# Side-chain swaps in a minibinder against an HsdR N-terminal domain protein

The target is a type I restriction enzyme HsdR N-terminal domain-containing protein from Bacteroidales.

Target sequence: MSELNLPHYQAKTKINDGKPFIFDNWRNRFVALTPEEWVRQHFMHFLVTHMHYPDGRMATEHTVMLNGMKKRADAVIFNQQGIPVAIIECKAPHIPLDQKVFDQVAVYCRQMGVGTFFLTNGMEHYACRIDTTAQRYKFLSKLPDYVEL

Starting binder: QEREKRRLLFKLRNLKNRLERIREFERESKKGGKKRAFGFEEDEEDLEELVREYVRALKEFKELLKQ

In silico complex, binder last:
Amino acid sequence: MSELNLPHYQAKTKINDGKPFIFDNWRNRFVALTPEEWVRQHFMHFLVTHMHYPDGRMATEHTVMLNGMKKRADAVIFNQQGIPVAIIECKAPHIPLDQKVFDQVAVYCRQMGVGTFFLTNGMEHYACRIDTTAQRYKFLSKLPDYVEL
Amino acid sequence: QEREKRRLLFKLRNLKNRLERIREFERESKKGGKKRAFGFEEDEEDLEELVREYVRALKEFKELLKQ
């Protein structure tokens, strides 16, 4: 796996039938180790260890109900009341994060009724706020701590 | 000392990337001429704060290099 622009994280990995697996701390099981999953585990661990995010307030592959329909998010962050308040979108390290990608995540975030999204490819990291009144999103000046969500 | 340098480099790299992304999105918005119903919009005050953060971090890093 390529080296990321994130603090080192000693993730649990194993090989099963010649295929690599990584332990997903949030689903509490091994999943296929892909470049995207490598990024997801490192970025979410960074949030926990450096930005004061409680790991019990985060989930991977989470289904959210919106207007009676199920919507799936790659990763979700919940507030102290258990309400989804942010989503995390991860890409493999070589995938460029252009405006089209930001626009797609922002539309999805708005559809889910979530006010903040993170977008990372493990090399670049962004947080954006959705302003539903003005129908726009903007970059936050820094990655927020949990209490700022 | 080495931990502090790594922390500052991480911060500087992230601030620089964010500034470059904002400028890129501004250029794309000016090409249109028609406003989108939903999309990126820069706040000038937020951009100025980001620049100040970058300059501050750069000064701090330069001070560490003198040690």

Every structure here is a computed model, and every binding outcome is a prediction drawn from those models, not a measurement.

## Step 1: F38A

Problem: Binder loop residue F38 rests against target A106, V107, R110, I130, Q135, R136 and Y137. What happens with alanine there?

Solution: The variant ranks lower than the starting design, which remains the baseline. The model cannot place it with confidence. A methyl group probably leaves empty much of the space the ring fills.

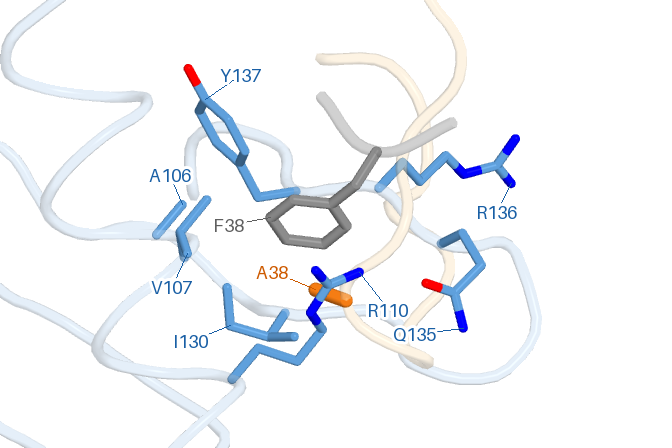
F38A (old side chain gray, new orange) is laid onto the earlier pose near target A106, V107, I130 and Y137 (blue). In every panel, a dashed line is a polar contact in that particular model; the text goes by what most predictions agree on, which may be fewer bonds.

## Step 2: F10Y

Problem: In the binder's first helix, F10 touches target N5, F46 and H125. How does an added hydroxyl fare?

Solution: The swap is computed to be unfavorable and is dropped. No reliable binding pose emerges. The hydroxyl may be awkward to accommodate in this partly aromatic site.

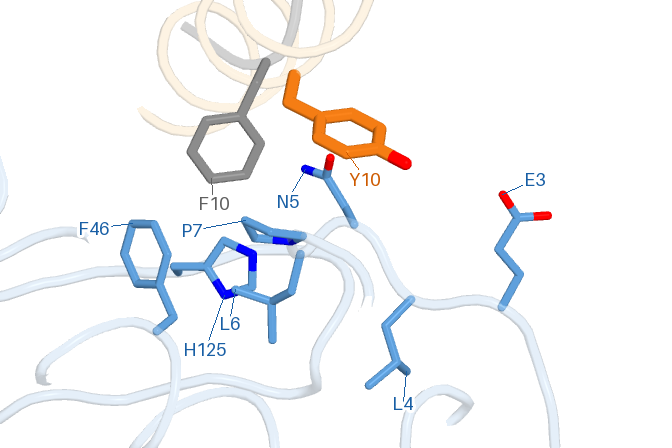
F10Y is shown with target N5, L6, F46 and H125.

## Step 3: F25Q

Problem: Further along that helix, F25 lies against target D98, Q99, F102 and F139. What does glutamine do here?

Solution: This version is expected to be a weaker binder, so F25 stays. Its placement is uncertain, but a flexible polar amide is probably a poor partner for two target phenylalanines.

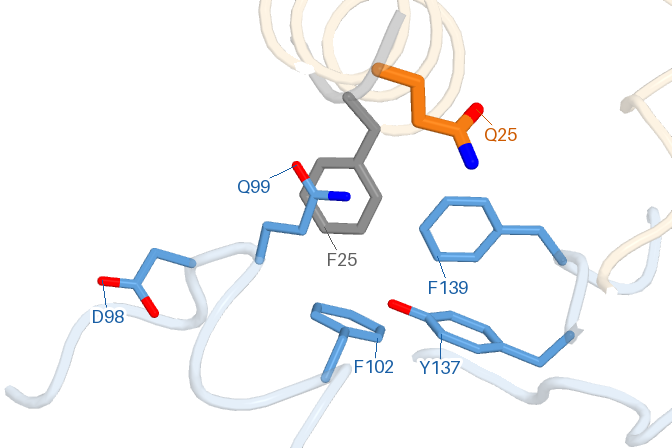
F25Q is laid onto the earlier pose beside target Q99, F102 and F139.

## Step 4: R21Y

Problem: R21, also in the first helix, hydrogen-bonds to target Y126 and the L97 backbone, forms a salt bridge with E124, and touches F102, Y126 and F139. How does tyrosine compare?

Solution: It ranks lower and is set aside. The model settles on no convincing complex. A rigid, neutral ring probably cannot reproduce arginine's polar contacts.

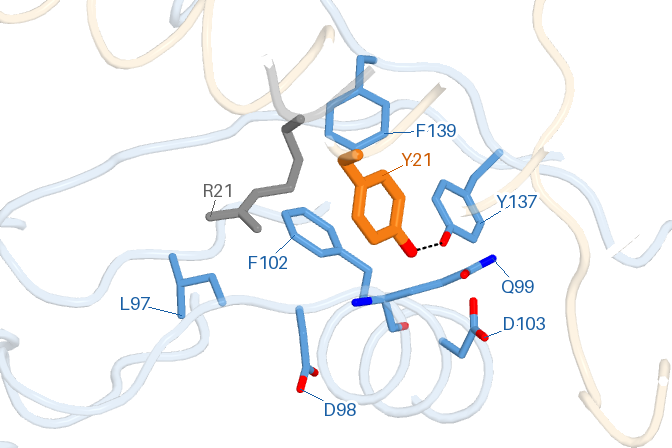
R21Y is shown with target L97, F102 and F139.

## Step 5: E49L

Problem: E49, in the binder's second helix, has no persistent contact with the target. What follows from making it leucine?

Solution: The ranking is essentially unchanged, and the baseline stands. Leucine finds no lasting partner either, although binder R18 now touches target K142. Extra hydrophobicity seems to offer little without a surface to cover.

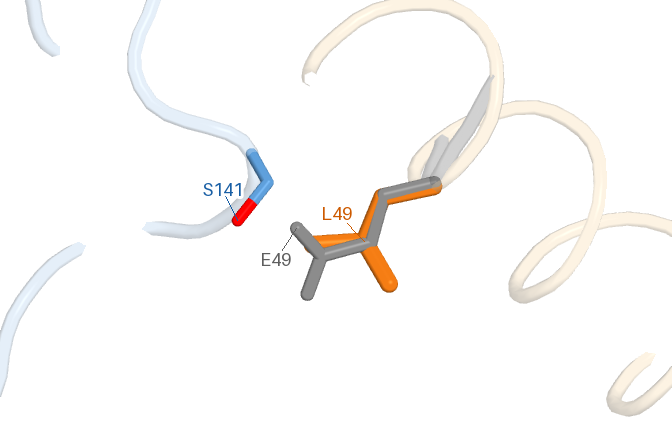
E49L is shown with target S141.

## Step 6: R21K

Problem: Binder R21 has polar links to target L97, E124 and Y126 and lies among aromatic rings. What is the effect of lysine?

Solution: R21K is expected to be a much stronger binder and becomes the baseline. Lysine keeps the L97 backbone hydrogen bond, the E124 salt bridge and the packing on target F102, Y126 and F139. The Y126 hydrogen bond disappears, as do contacts from binder N17 to target E124 and binder F38 to target Y137. The smaller charged tip may fit better, though the contacts alone do not explain so large a gain.

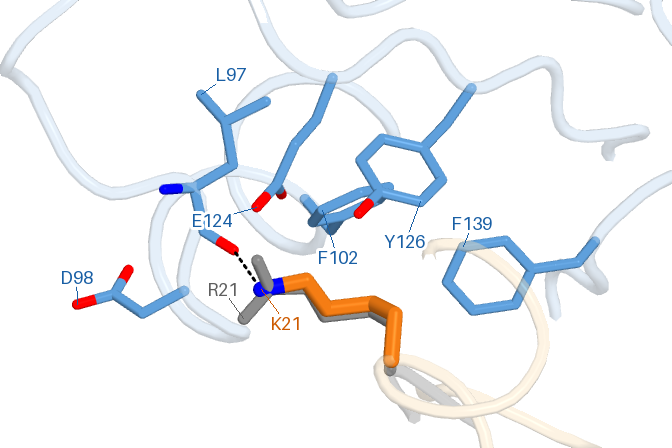
R21K is shown with target L97, F102, E124, Y126 and F139.

## Step 7: N14V

Problem: In the new baseline, first-helix residue N14 hydrogen-bonds to target N5. How does valine fare?

Solution: The variant ranks far lower and is discarded. Its pose is unresolved. Valine's side chain cannot hydrogen-bond, and its branching suits helices poorly; either could contribute.

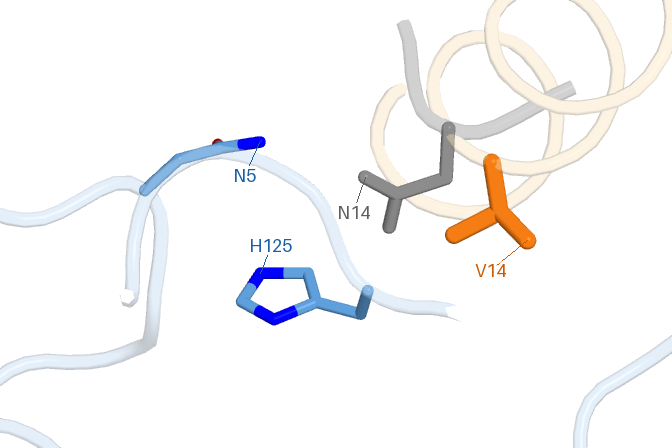
N14V is shown with target N5 and H125.

## Step 8: R18A

Problem: R18, in the first helix, touches target Y126, S141 and K142 and hydrogen-bonds to the S141 backbone. What does trimming it to alanine do?

Solution: The swap is computed to be highly unfavorable, so R18 stays. No dependable pose is found. This baseline may rely on arginine's reach to hold that part of the target.

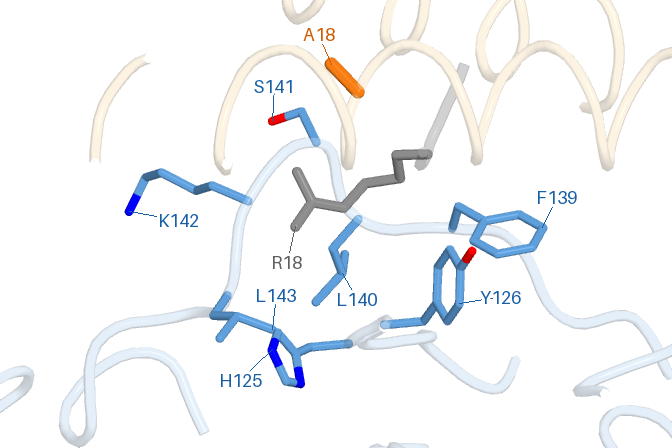
R18A is laid onto the earlier pose near target Y126, S141 and K142.

## Step 9: I22S

Problem: Binder I22, in the first helix, sits against target F139. What happens with a small polar serine?

Solution: The design ranks higher, making R21K/I22S the baseline. Serine only grazes F139. Binder R18 leaves target Y126 and S141 and hydrogen-bonds to the L140 backbone, while binder F40 gains contact with target K138. The benefit may come from this rearrangement of the neighbors.

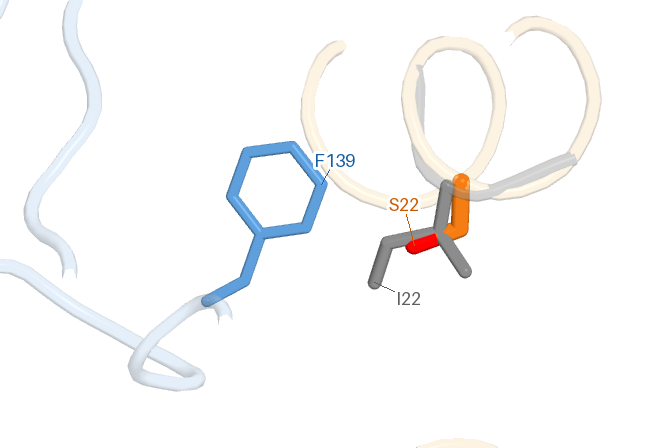
I22S is shown with target F139.

## Step 10: F10Y

Problem: Binder F10 now touches target N5, L6, F46 and H125. How does tyrosine do in this setting?

Solution: A much weaker binder is expected, and F10 is retained. Tyrosine still touches N5 and hydrogen-bonds to the L6 backbone, but leaves F46 and H125. Binder R36 and F38 gain contacts with target Q99 and Y137, respectively, while binder F40 loses target K138 and binder E41 loses its salt bridge to target R136. Satisfying the hydroxyl apparently draws the ring out of its seat.

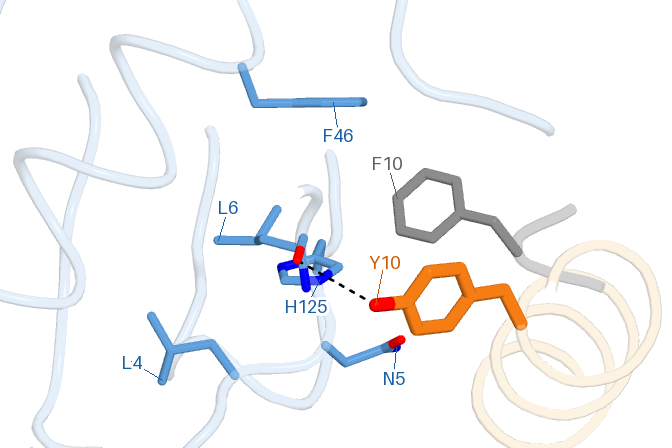
F10Y is shown with target N5, L6, F46 and H125.

## Step 11: S22L

Problem: Binder S22 makes only glancing contact with target F139. What does leucine bring?

Solution: It ranks lower, and serine stays. Leucine does pack against F139, but binder R18 shifts toward target Y126 and K142, giving up F139 and the L140 hydrogen bond. As with isoleucine, bulk here seems to favor a different arrangement of R18.

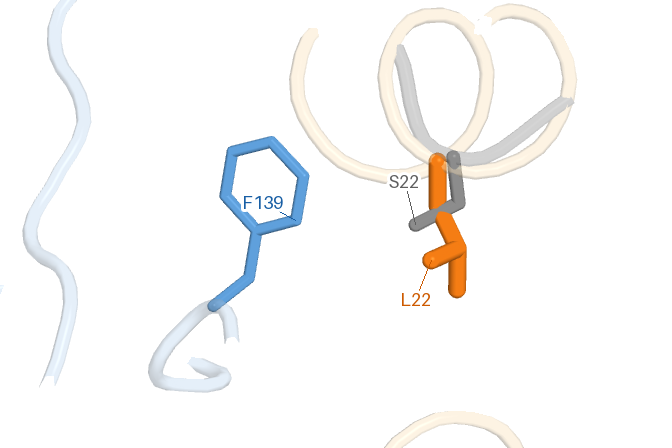
S22L is shown with target F139.

## Step 12: N14V

Problem: In this baseline, binder N14 just brushes target N5 and H125. How does valine compare now?

Solution: The swap is computed to be unfavorable and is not kept. Valine only skims H125, and binder R18 gains contact with target Y126. With no steady hydrogen bond to lose this time, valine's shape or lack of polarity may be the cause.

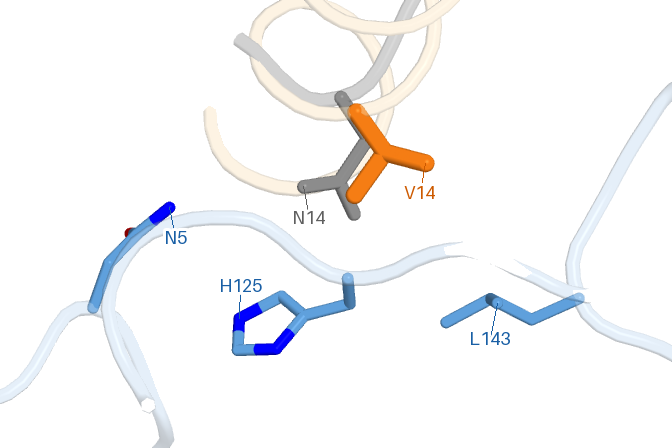
N14V is shown with target N5, H125 and L143.

## Step 13: S22A

Problem: Binder S22 sits at the edge of target F139. What comes of removing its hydroxyl?

Solution: The variant ranks far lower, leaving the baseline in place. Alanine grazes F139 much as serine does, and binder F40 loses contact with target K138. Small size is evidently not enough. Serine's polarity may matter, but the contacts do not show how.

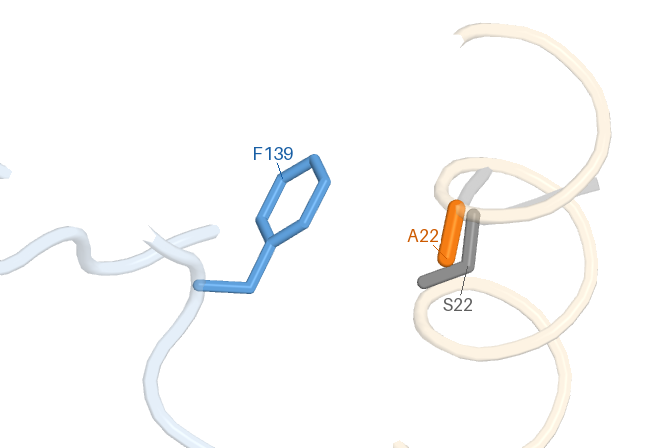
S22A is shown with target F139.

## Step 14: K21Y

Problem: Binder K21 hydrogen-bonds to the target L97 backbone, pairs with E124 and lies against Y126 and F139. How does tyrosine fare here?

Solution: K21Y is expected to be a much weaker binder and is dropped. The model gives no trustworthy placement. As in step 4, a ring seems a poor substitute for a flexible, positively charged chain.

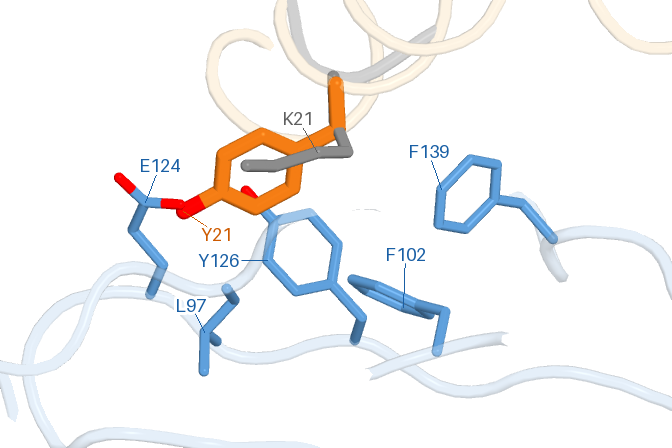
K21Y is laid onto the earlier pose among target L97, E124, Y126 and F139.

## Step 15: K21H

Problem: What if histidine replaces binder K21 among target L97, E124, Y126 and F139?

Solution: This is computed to be strongly unfavorable, so lysine remains. The pose is again uncertain. Histidine is shorter and mostly neutral, and probably cannot reach through the aromatic rings to the L97 backbone.

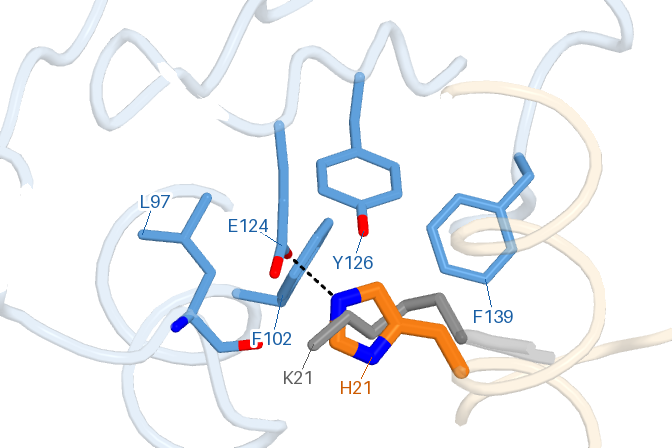
K21H is shown with target L97, E124, Y126 and F139.

## Step 16: R18A

Problem: With S22 in place, binder R18 touches target F139 and hydrogen-bonds to the L140 backbone. What does alanine do now?

Solution: The design ranks higher and becomes the baseline. A18 keeps the F139 contact, and binder F10, L15 and N17 gain contacts with target L143, S141 and Y126, respectively. Binder K21 loses its salt bridge to target E124. Removing arginine may let the helix settle closer. The two baselines for this swap differ only by I22S, so the opposite outcome in step 8 points to coupling between positions 18 and 22.

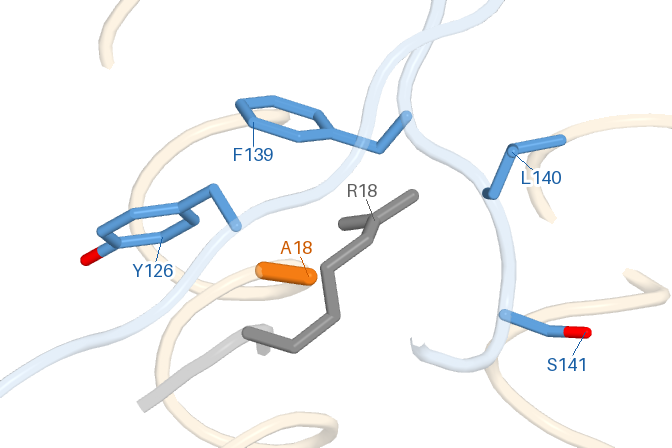
R18A is shown with target Y126, F139, L140 and S141.

## The final design: R18A/R21K/I22S

The best design carries these three swaps. It is expected to be a much stronger binder than the start, and its interface is modeled with confidence.

Final binder: QEREKRRLLFKLRNLKNALEKSREFERESKKGGKKRAFGFEEDEEDLEELVREYVRALKEFKELLKQ

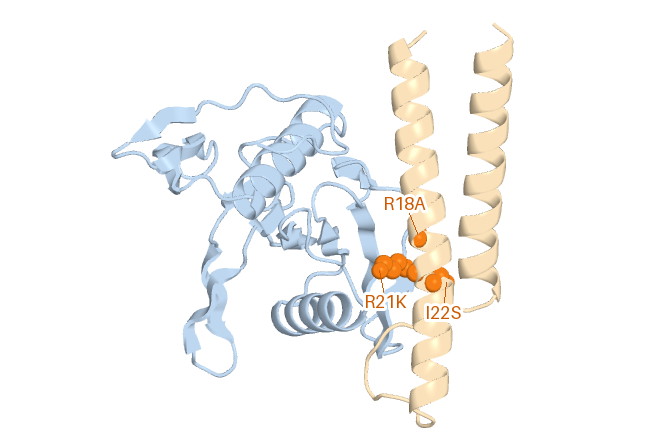
The final complex shows the target in pale blue and the binder in pale orange, with the changed side chains as orange spheres.

## What the predictions favor against this target

The predictions favor three binder phenylalanines: F10 against target L6, F46, H125 and L143; F25 against target F102 and F139; and F38 in the patch around target A106, V107, I130 and Y137. Tyrosine, glutamine and alanine, respectively, rank lower at these positions.

At binder position 21, they favor lysine, reaching past target Y126 and F139 to the L97 backbone, over arginine, tyrosine or histidine. Position 22 does best with serine, ahead of both larger hydrophobic residues and alanine. Alanine at 18 is favored with S22 but not with I22. Valine is best avoided at 14, and leucine at 49 brings no gain where tried.

Other modeled contacts are untested by swaps. Binder G39 and E41 make backbone hydrogen bonds with target Y137, and binder F40 lies against target Y137, K138 and F139. Salt bridges join binder R36 to target D103, and binder D46 to target R136 and K138.